The target is a bacterial transcription regulator with a PadR N-terminal domain, and the sequence used here may cover just one domain of the protein.

Target sequence: MDLLSRTEEIVLLAVYRLDGSAYGVTIRSEVQANTGINLSVGAVYVPLERLTRQGLLQTRAGEPTPERGGRSKRYYQITADGLAALQEVQRLHRAMWSNLPDPLALPEAELA

Starting binder, a nanobody (VHH): QLQLQESGPGLVKPSETLSLTCTVSGGSISDDAYYWGWIRQPPGKGLEWIGHIDILAGPHYNPSLENRVTISVDTSKNQFSLKLSSVTAADTAVYYCAREDALDEDVVHRGQGTLVTVSS

Computed backbone of the complex, before any changes:
């Protein structure tokens, strides 16, 4: 499994946190609310396209509406492979942050 | 305050080309957070999305119209335009220009609209 970029990790987590309500605006807002980072349009869509091509996200069409001229909105959902990728991120994080000398030492409970 | 104003002929003959311009004020057409689009509403019917243009990536069109539609931009005039070729009576509608958010393609601003009638 290739390492996710930082932006791919953050966007994939945002989709996971949104739990069925993930589209471009809500993904950008979720990232900003949790990190303070204001992603550009490209910084949202490039990782979304890559994650989808890798099978870590899948898309579904929302209901078409008259206000959108008959176009449907694209929603993103995490796949089983996406969830597995996030679990690997957690494992790698735990591994590299374990047993660090001061000042970055973490209590064992935060690593469990 | 963003304003969008449609301009162009209100009457077009069958088989000719419908041509409209949207003048943008209170914002820049080069803002990459947005796409610039056209929507129409035939009399007594719902809105139909015609297409939009991304300044950097180019235009995208409704597949039902794509063979007849050209959307272009003039950044020096802060304007974008619609050309719809080979019109018929079915193309009679109120035409709106619009600003869409680039993330989801939601229409966030729309002009007042201009009626274009296709008639002999």
């Amino acid at each position: 499994m290739d390492l996710l970029s930082r932006t791919e990790e953050i966007v994939l987590l945002a989709v996971y946190r949104l739990d069925g309500s993930a589209y471009g605006v809500t993904i950008r807002s979720e990232v900003q609310a949790n990190t303070g980072i204001n992603l550009s349009v490209g910084a949202v869509y490039v990782p979304l396209e890559r994650l989808t091509r890798q099978g870590l996200l899948q898309t579904r069409a929302g209901e078409p509406t008259p206000e959108r001229g008959g176009r449907s909105k694209r929603y993103y959902q995490i796949t089983a492979d996406g969830l597995a990728a996030l679990q690997e991120v957690q494992r790698l994080h735990r591994a590299m942050w374990s047993n660090l000398p001061d000042p970055l030492a973490l209590p064992e409970a935060e690593l469990a | 305050q963003l304003q969008l104003q449609e301009s162009g002929p209100g009457l077009v003959k069958p088989s000719e080309t419908l041509s409209l311009t949207c003048t943008v004020s209170g914002g820049s057409i080069s803002d990459d957070a947005y796409y610039w689009g056209w929507i129409r509403q035939p009399p007594g019917k719902g809105l139909e999305w015609i297409g939009h243009i991304d300044i950097l990536a180019g235009p995208h069109y409704n597949p039902s119209l794509e063979n007849r539609v050209t959307i272009s931009v003039d950044t020096s005039k802060n304007q974008f335009s619609l050309k719809l070729s080979s019109v018929t009576a079915a193309d009679t509608a109120v035409y709106y220009c619009a600003r869409e958010d680039a993330l989801d393609e939601d229409v966030v601003h729309r002009g007042q609209g201009t009626l274009v009638t296709v008639s002999s």

The site combines a helical surface, including target G24, V25 and much of the stretch from V41 to E49, with a positively charged loop bearing R68, R71 and K73, followed by R74 on a strand. Numbering is sequential along each chain and follows no antibody scheme. Every structure described here, and every effect on binding, is a computational estimate rather than a measurement. The starting nanobody is the first working design.

## Mutant 1

In the binder, CDR1 residue A33 grazes target V41, and CDR3 residue E100 forms a salt bridge with target R71. What does A33→D + E100→W do?

Predicted affinity is lower, and no reliable pose emerges. Losing the charge pair may contribute, but the two replacements cannot be separated.

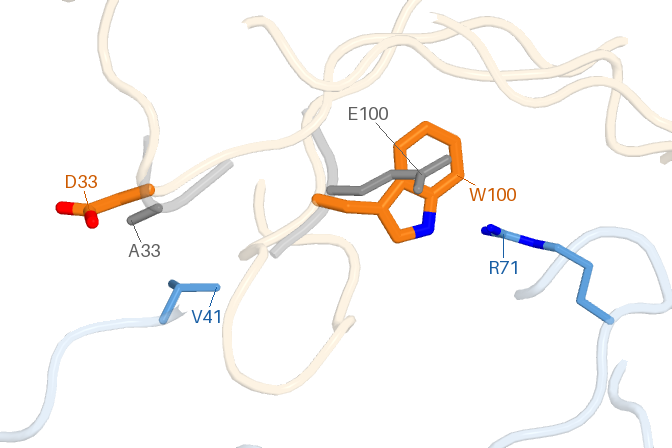
A33→D + E100→W is laid onto the earlier pose, with old side chains gray, new ones orange, and target V41 and R71 blue. Each close-up shows one of several predicted models, with close polar atoms joined by dashes; the discussion ignores those that don't recur across predictions.

## Mutant 2

Binder L103, in CDR3, rests against target G24, V41 and V44. How does L103→E fare?

Computed binding goes down. The new contacts are uncertain, but a carboxylate probably suits this nonpolar patch poorly, since it must shed water to enter.

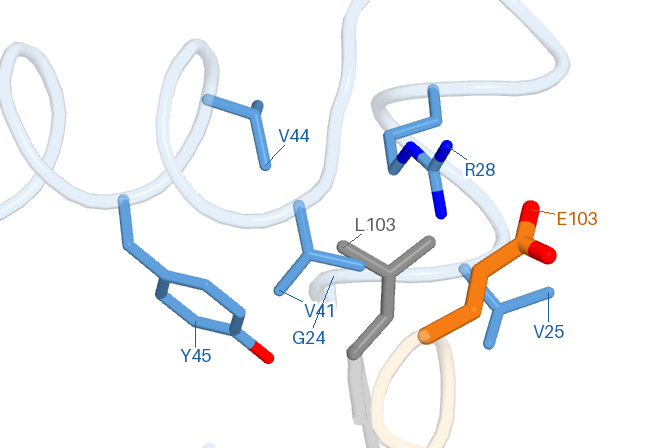
L103→E is shown among target G24, V25, R28, V41, V44 and Y45.

## Mutant 3

Binder H52 in CDR2 brushes target R71, while D106 in CDR3 pairs with target R68 and K73. What follows from H52→Q + D106→Q?

This mutant is less likely to bind, by the model, and cannot be placed with confidence. Glutamine cannot keep the salt bridges, though either replacement could be responsible.

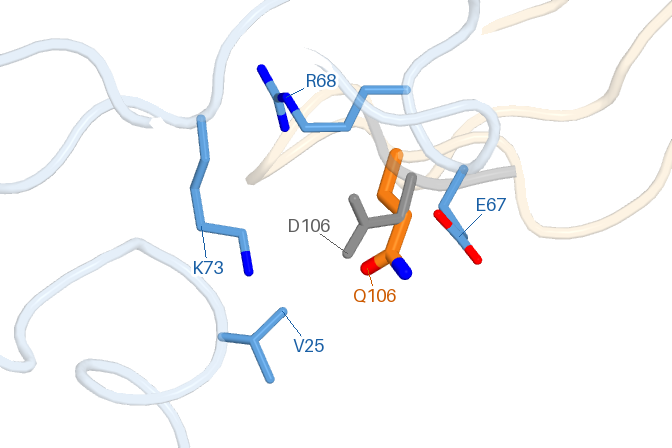
D106→Q appears with target V25, E67, R68 and K73.

## Mutant 4

L103→I + D106→Y alters the leucine on the target's nonpolar patch and the aspartate facing target R68 and K73. How does the complex respond?

The pair is predicted to destabilize it. Without a dependable pose, isoleucine's different branching and the missing charge both remain possible causes.

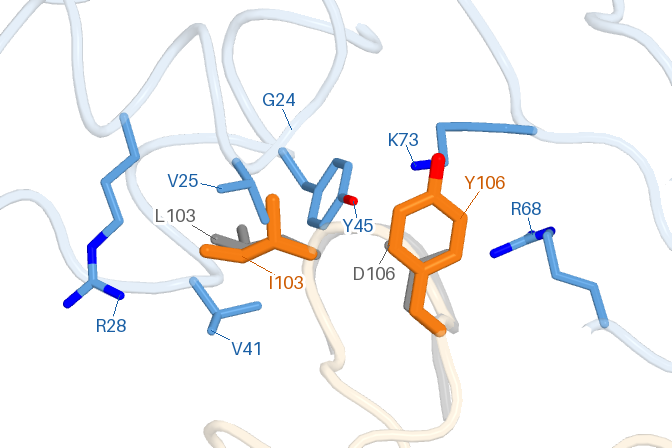
L103→I + D106→Y is overlaid on the earlier pose near target G24, V41, R68 and K73.

## Mutant 5

Binder E100 and E105, both in CDR3, form salt bridges with target R71, and the E105 backbone hydrogen-bonds to target R68 and R71. What is the effect of E100→Y + E105→S?

The mutant is expected to be a weaker binder. Its placement is unresolved, but removing two acidic partners of one arginine is a plausible cost.

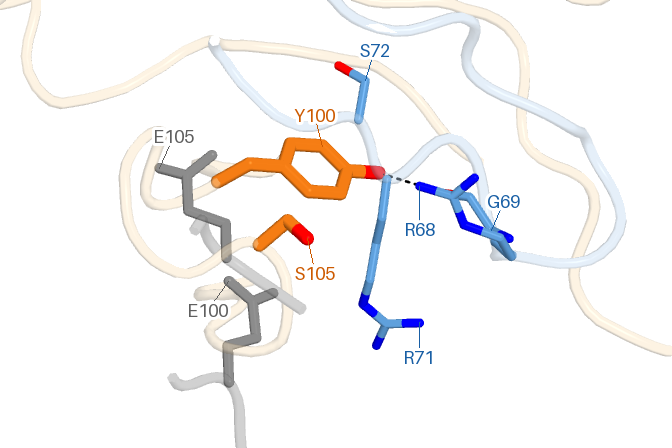
E100→Y + E105→S is drawn beside target R68, G69, R71 and S72.

## Mutant 6

Binder D104 in CDR3 lies against target Y23, G24 and V25, hydrogen-bonding to the backbone of the latter two, while its own backbone bonds to target R68. What happens with D104→Y?

Predicted affinity is lower, with no trustworthy pose. A small carboxylate readily accepts hydrogen bonds from backbone amides, an arrangement that bulky tyrosine probably cannot reproduce.

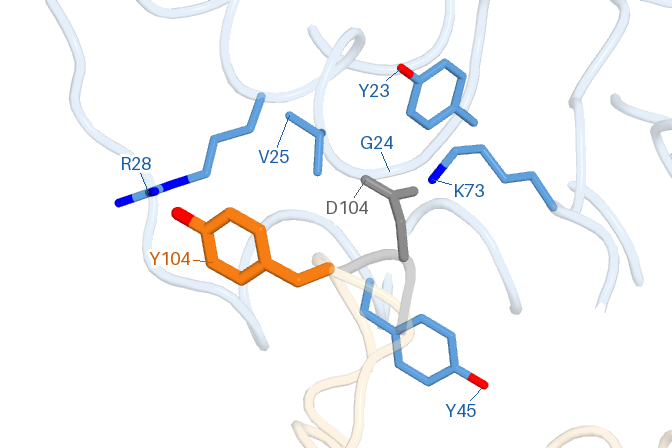
D104→Y is shown with target Y23, G24, V25 and nearby residues.

## Mutant 7

Binder E100 pairs with target R71, and its neighbor D101 only skims target V25. Where does E100→Y + D101→Y lead?

Computed binding goes down, and the geometry is uncertain. Every mutant lacking E100 has lost ground, which suggests that its charge matters, although none replaces it alone.

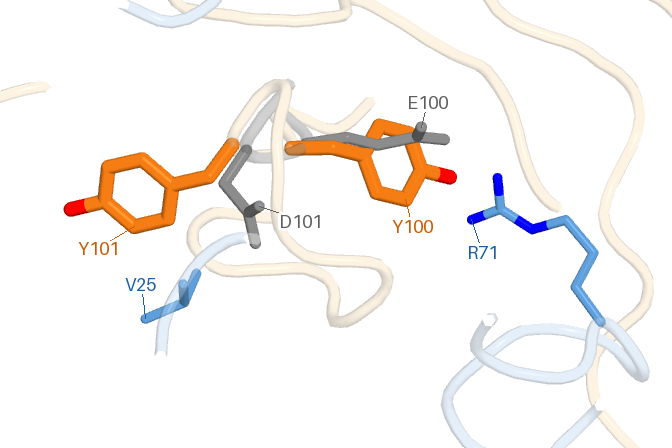
E100→Y + D101→Y is laid onto the earlier pose by target V25 and R71.

## Mutant 8

L103→S + E105→Y changes the binder's contact with target G24, V41 and V44, along with a salt bridge to target R71. What does the model make of it?

It finds the mutant less likely to bind and settles on no clear pose. Serine offers little nonpolar surface and tyrosine has no charge, so both parts of the site may suffer.

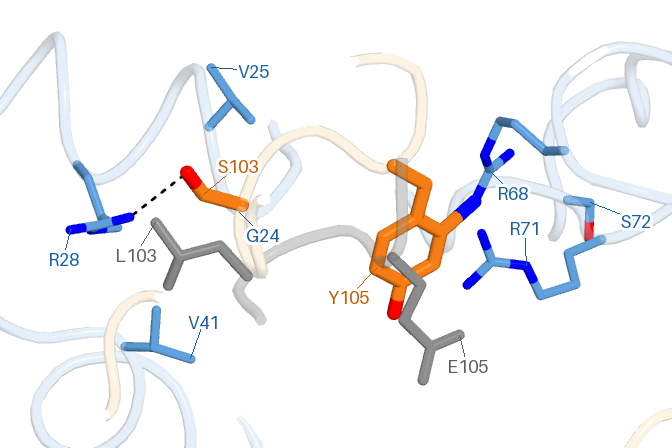
L103→S + E105→Y appears near target G24, V41, R68 and R71.

## Mutant 9

Binder D32 in CDR1 has no consistent target contact, and D101 just reaches target V25. How does D32→E + D101→S turn out?

Predicted affinity is lower, and no firm pose results. Such sparse contacts do not explain the drop. The starting nanobody is still the working design.

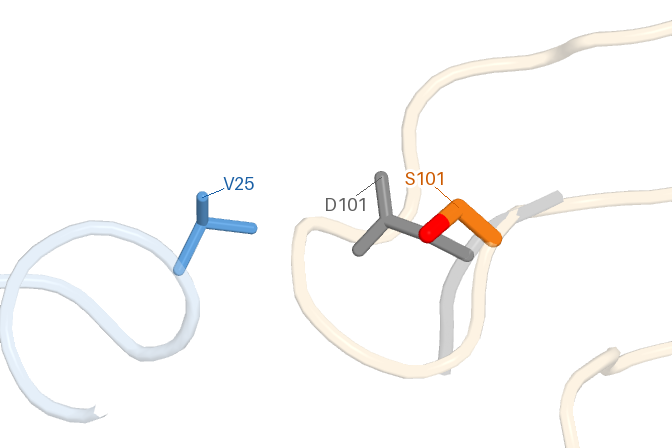
D101→S is shown beside target V25.

## Mutant 10

Neither binder Y35 in CDR1 nor D54 in CDR2 keeps in steady touch with the target. What comes of Y35→G + D54→R?

Computed binding goes up, and this becomes the working design. Binder R54 lies against target Y45 and forms a salt bridge with target E49, despite the like charge of target R74 nearby. G35 makes no lasting contact. Binder L56 gains packing and a backbone hydrogen bond with target Y45, binder H52 bonds to target R71, and binder D106 loses its bridge to target K73. The arginine's contacts offer the likeliest explanation, but the glycine may contribute.

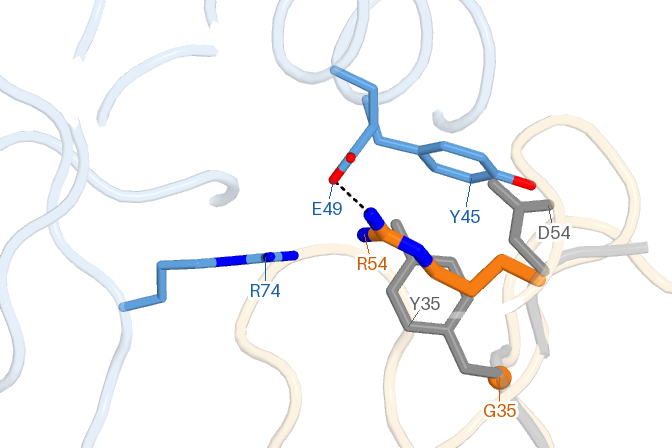
Y35→G + D54→R is shown with target Y45, E49 and R74, the old binder laid onto the new pose.

## Mutant 11

Binder R54 now meets target Y45 and E49 while sitting close to positively charged target R74. What does R54→Q do?

The mutant is expected to be a much weaker binder and has no reliable pose. This single replacement suggests that arginine's reach and salt bridge outweigh any repulsion.

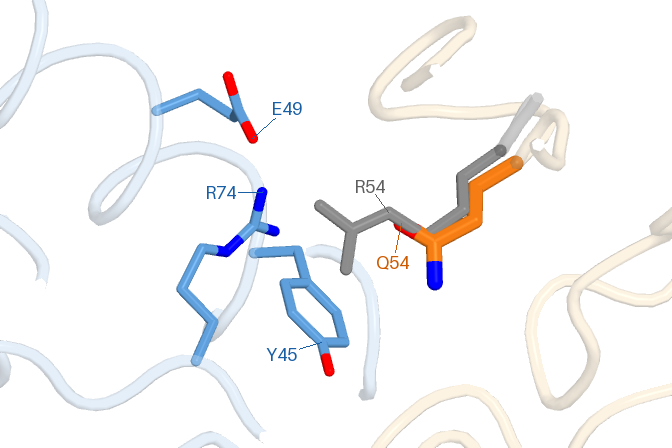
R54→Q is drawn with target Y45, E49 and R74.

## Mutant 12

Binder H52 hydrogen-bonds to target R71, while D104 touches target Y23 and V25 and bonds through its backbone to target R68. How does H52→A + D104→P compare?

Predicted affinity is far lower, and the new contacts are unresolved. Alanine lacks histidine's hydrogen-bonding groups, and proline may distort CDR3, so either could be to blame.

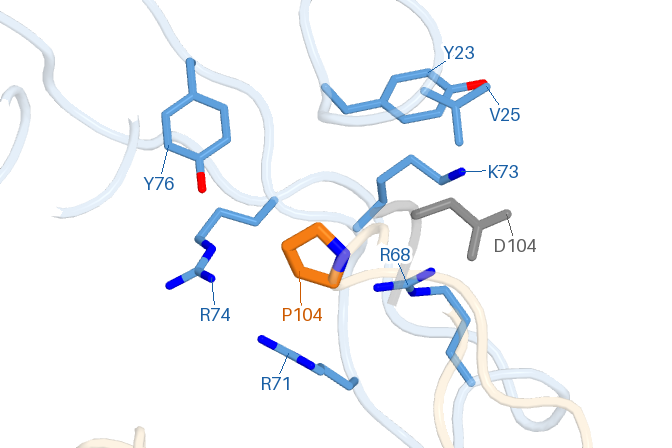
D104→P is overlaid on the earlier pose near target Y23, V25 and R68.

## Mutant 13

In the working design, binder D32 lightly brushes target V41, G42 and Y45. What happens with D32→E alone?

The replacement is predicted to stabilize the complex and is carried forward. E32 hydrogen-bonds to the backbone of target G42, probably because an extra methylene extends its reach. In mutant 9, the accompanying D101→S or the earlier background may have hidden this benefit.

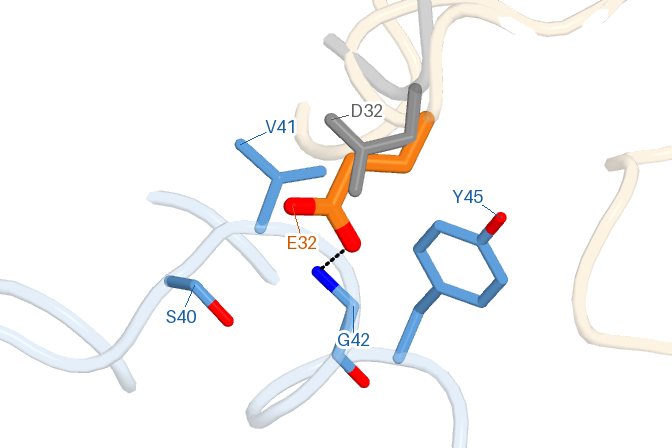
D32→E appears beside target S40, V41, G42 and Y45.

## Mutant 14

Binder A33 still grazes target V41, and D106 retains a salt bridge with target R68. What results from A33→D + D106→Q?

Predicted affinity is higher, and both replacements join the working design. D33 remains at the fringe of target V41, while Q106 rests against target R68. That arginine gains a salt bridge with binder D104 and packing with binder V107, whose backbone bonds to that of target E67. Binder E105 loses its packing against target R71.

D104 may be taking over the charge pairing. Both replacements appeared in unsuccessful mutants earlier, so their partners or background seem to matter, and neither earns sole credit.

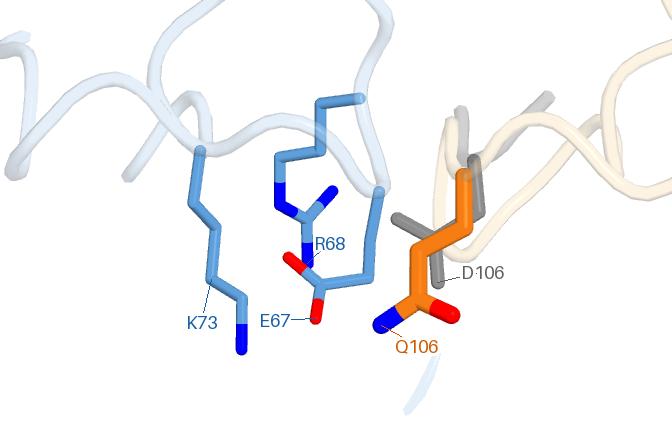
D106→Q is shown with target E67, R68 and K73.

## Mutant 15

Binder D33 scarcely meets target V41, whereas R54 engages target Y45 and E49. What is the effect of D33→Y + R54→H?

Computed binding goes down sharply. Y33 packs against target V41, but H54 only skims that valine, and binder L56 loses its hold on target Y45. New contacts from binder E32, H52 and A102 do not compensate. Given mutant 11, losing the arginine is the likely cause.

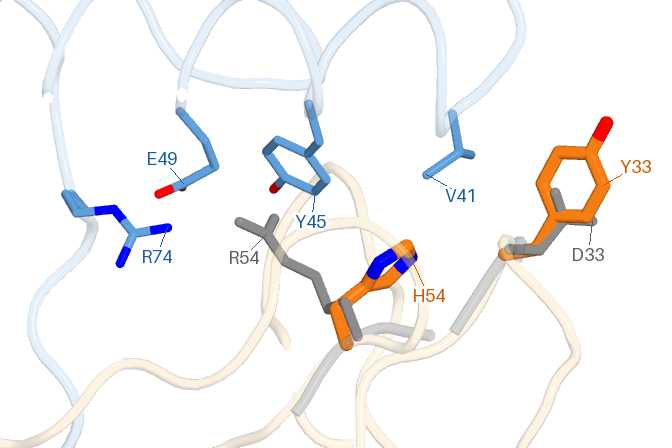
D33→Y + R54→H is drawn with target V41, Y45, E49 and R74.

## Mutant 16

Binder A57 in CDR2 nestles against target Y45 and E49, while V107 in CDR3 contacts target E67 and R68. How does A57→F + V107→Y fare?

By the model, this mutant is far less likely to bind. F57 keeps only target Y45, and Y107 has no stable contact. Binder I39 and L47 leave target G69, and binder R54 stops packing against target Y45, although binder W49, H52 and A102 gain contacts. The larger rings may shift the whole fit.

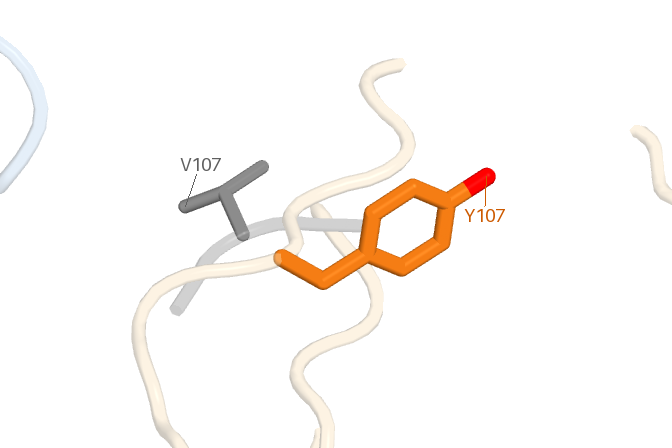
V107→Y is shown with the old binder laid onto the new pose and no target residue close enough to draw.

## Mutant 17

In CDR2, binder L56 packs against target Y45 and V46, its backbone bonding to Y45. Binder H60 hydrogen-bonds to target R71 and R74 and leans on the latter. What does L56→V + H60→Q do?

The pair is predicted to destabilize the complex greatly. V56 touches target G42 instead, and Q60 bonds to target E49 and R74. Binder E105 loses its bridge to target R74, and binder A102 trades target Y45 for V41, while binder H52 and L103 gain contacts. Reduced packing around the target tyrosine and a looser grip on the arginines may both contribute.

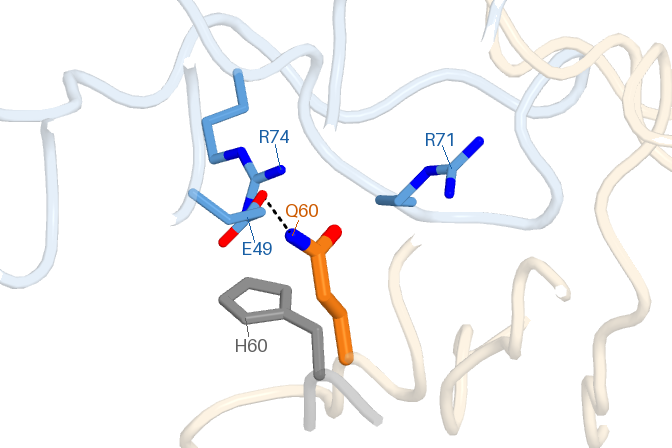
H60→Q appears with target E49, R71 and R74.

## The resulting design

The best design is mutant 14, which carries D32→E + A33→D + Y35→G + D54→R + D106→Q relative to the start. Its predicted affinity is far higher than the starting nanobody's, and its interface is modelled with moderate confidence.

Final sequence: QLQLQESGPGLVKPSETLSLTCTVSGGSISDEDYGWGWIRQPPGKGLEWIGHIRILAGPHYNPSLENRVTISVDTSKNQFSLKLSSVTAADTAVYYCAREDALDEQVVHRGQGTLVTVSS

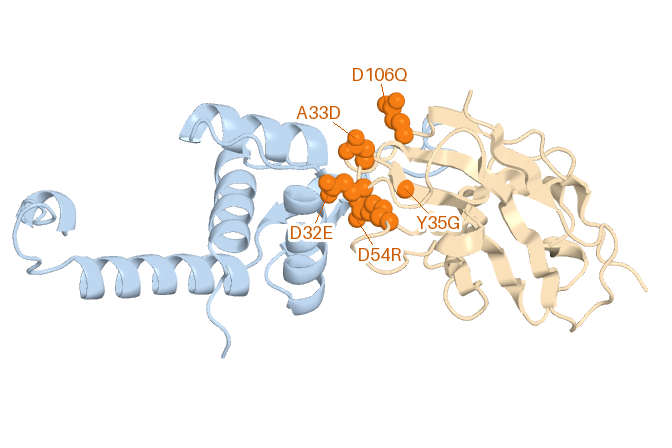
The final complex shows the target in pale blue and the binder in pale orange, with side chains that differ from the start as orange spheres.

On the target's helices, the predictions favor leucine at binder position 103 for the patch around target V41 and V44, and arginine at 54 to reach target Y45 and E49. Binder L56 and a small A57 add packing around that tyrosine, and glutamate at 32 reaches the backbone of target G42.

Along the target's basic stretch, they favor acidic binder residues, with D104 facing target R68 and E105 facing target R71 and R74, supported by hydrogen bonds from binder H60. Binder position 106 can be a neutral glutamine in this setting. Binder V107 and framework W49 bond to the loop's backbone, and framework I39 and L47 rest against target G69.

The clearest things to avoid in the binder are glutamate at 103, tyrosine at 104 and loss of arginine at 54. Paired replacements also argue, less directly, against aromatic residues at 57, 100, 105 and 107, proline at 104, and changing L56 and H60 together.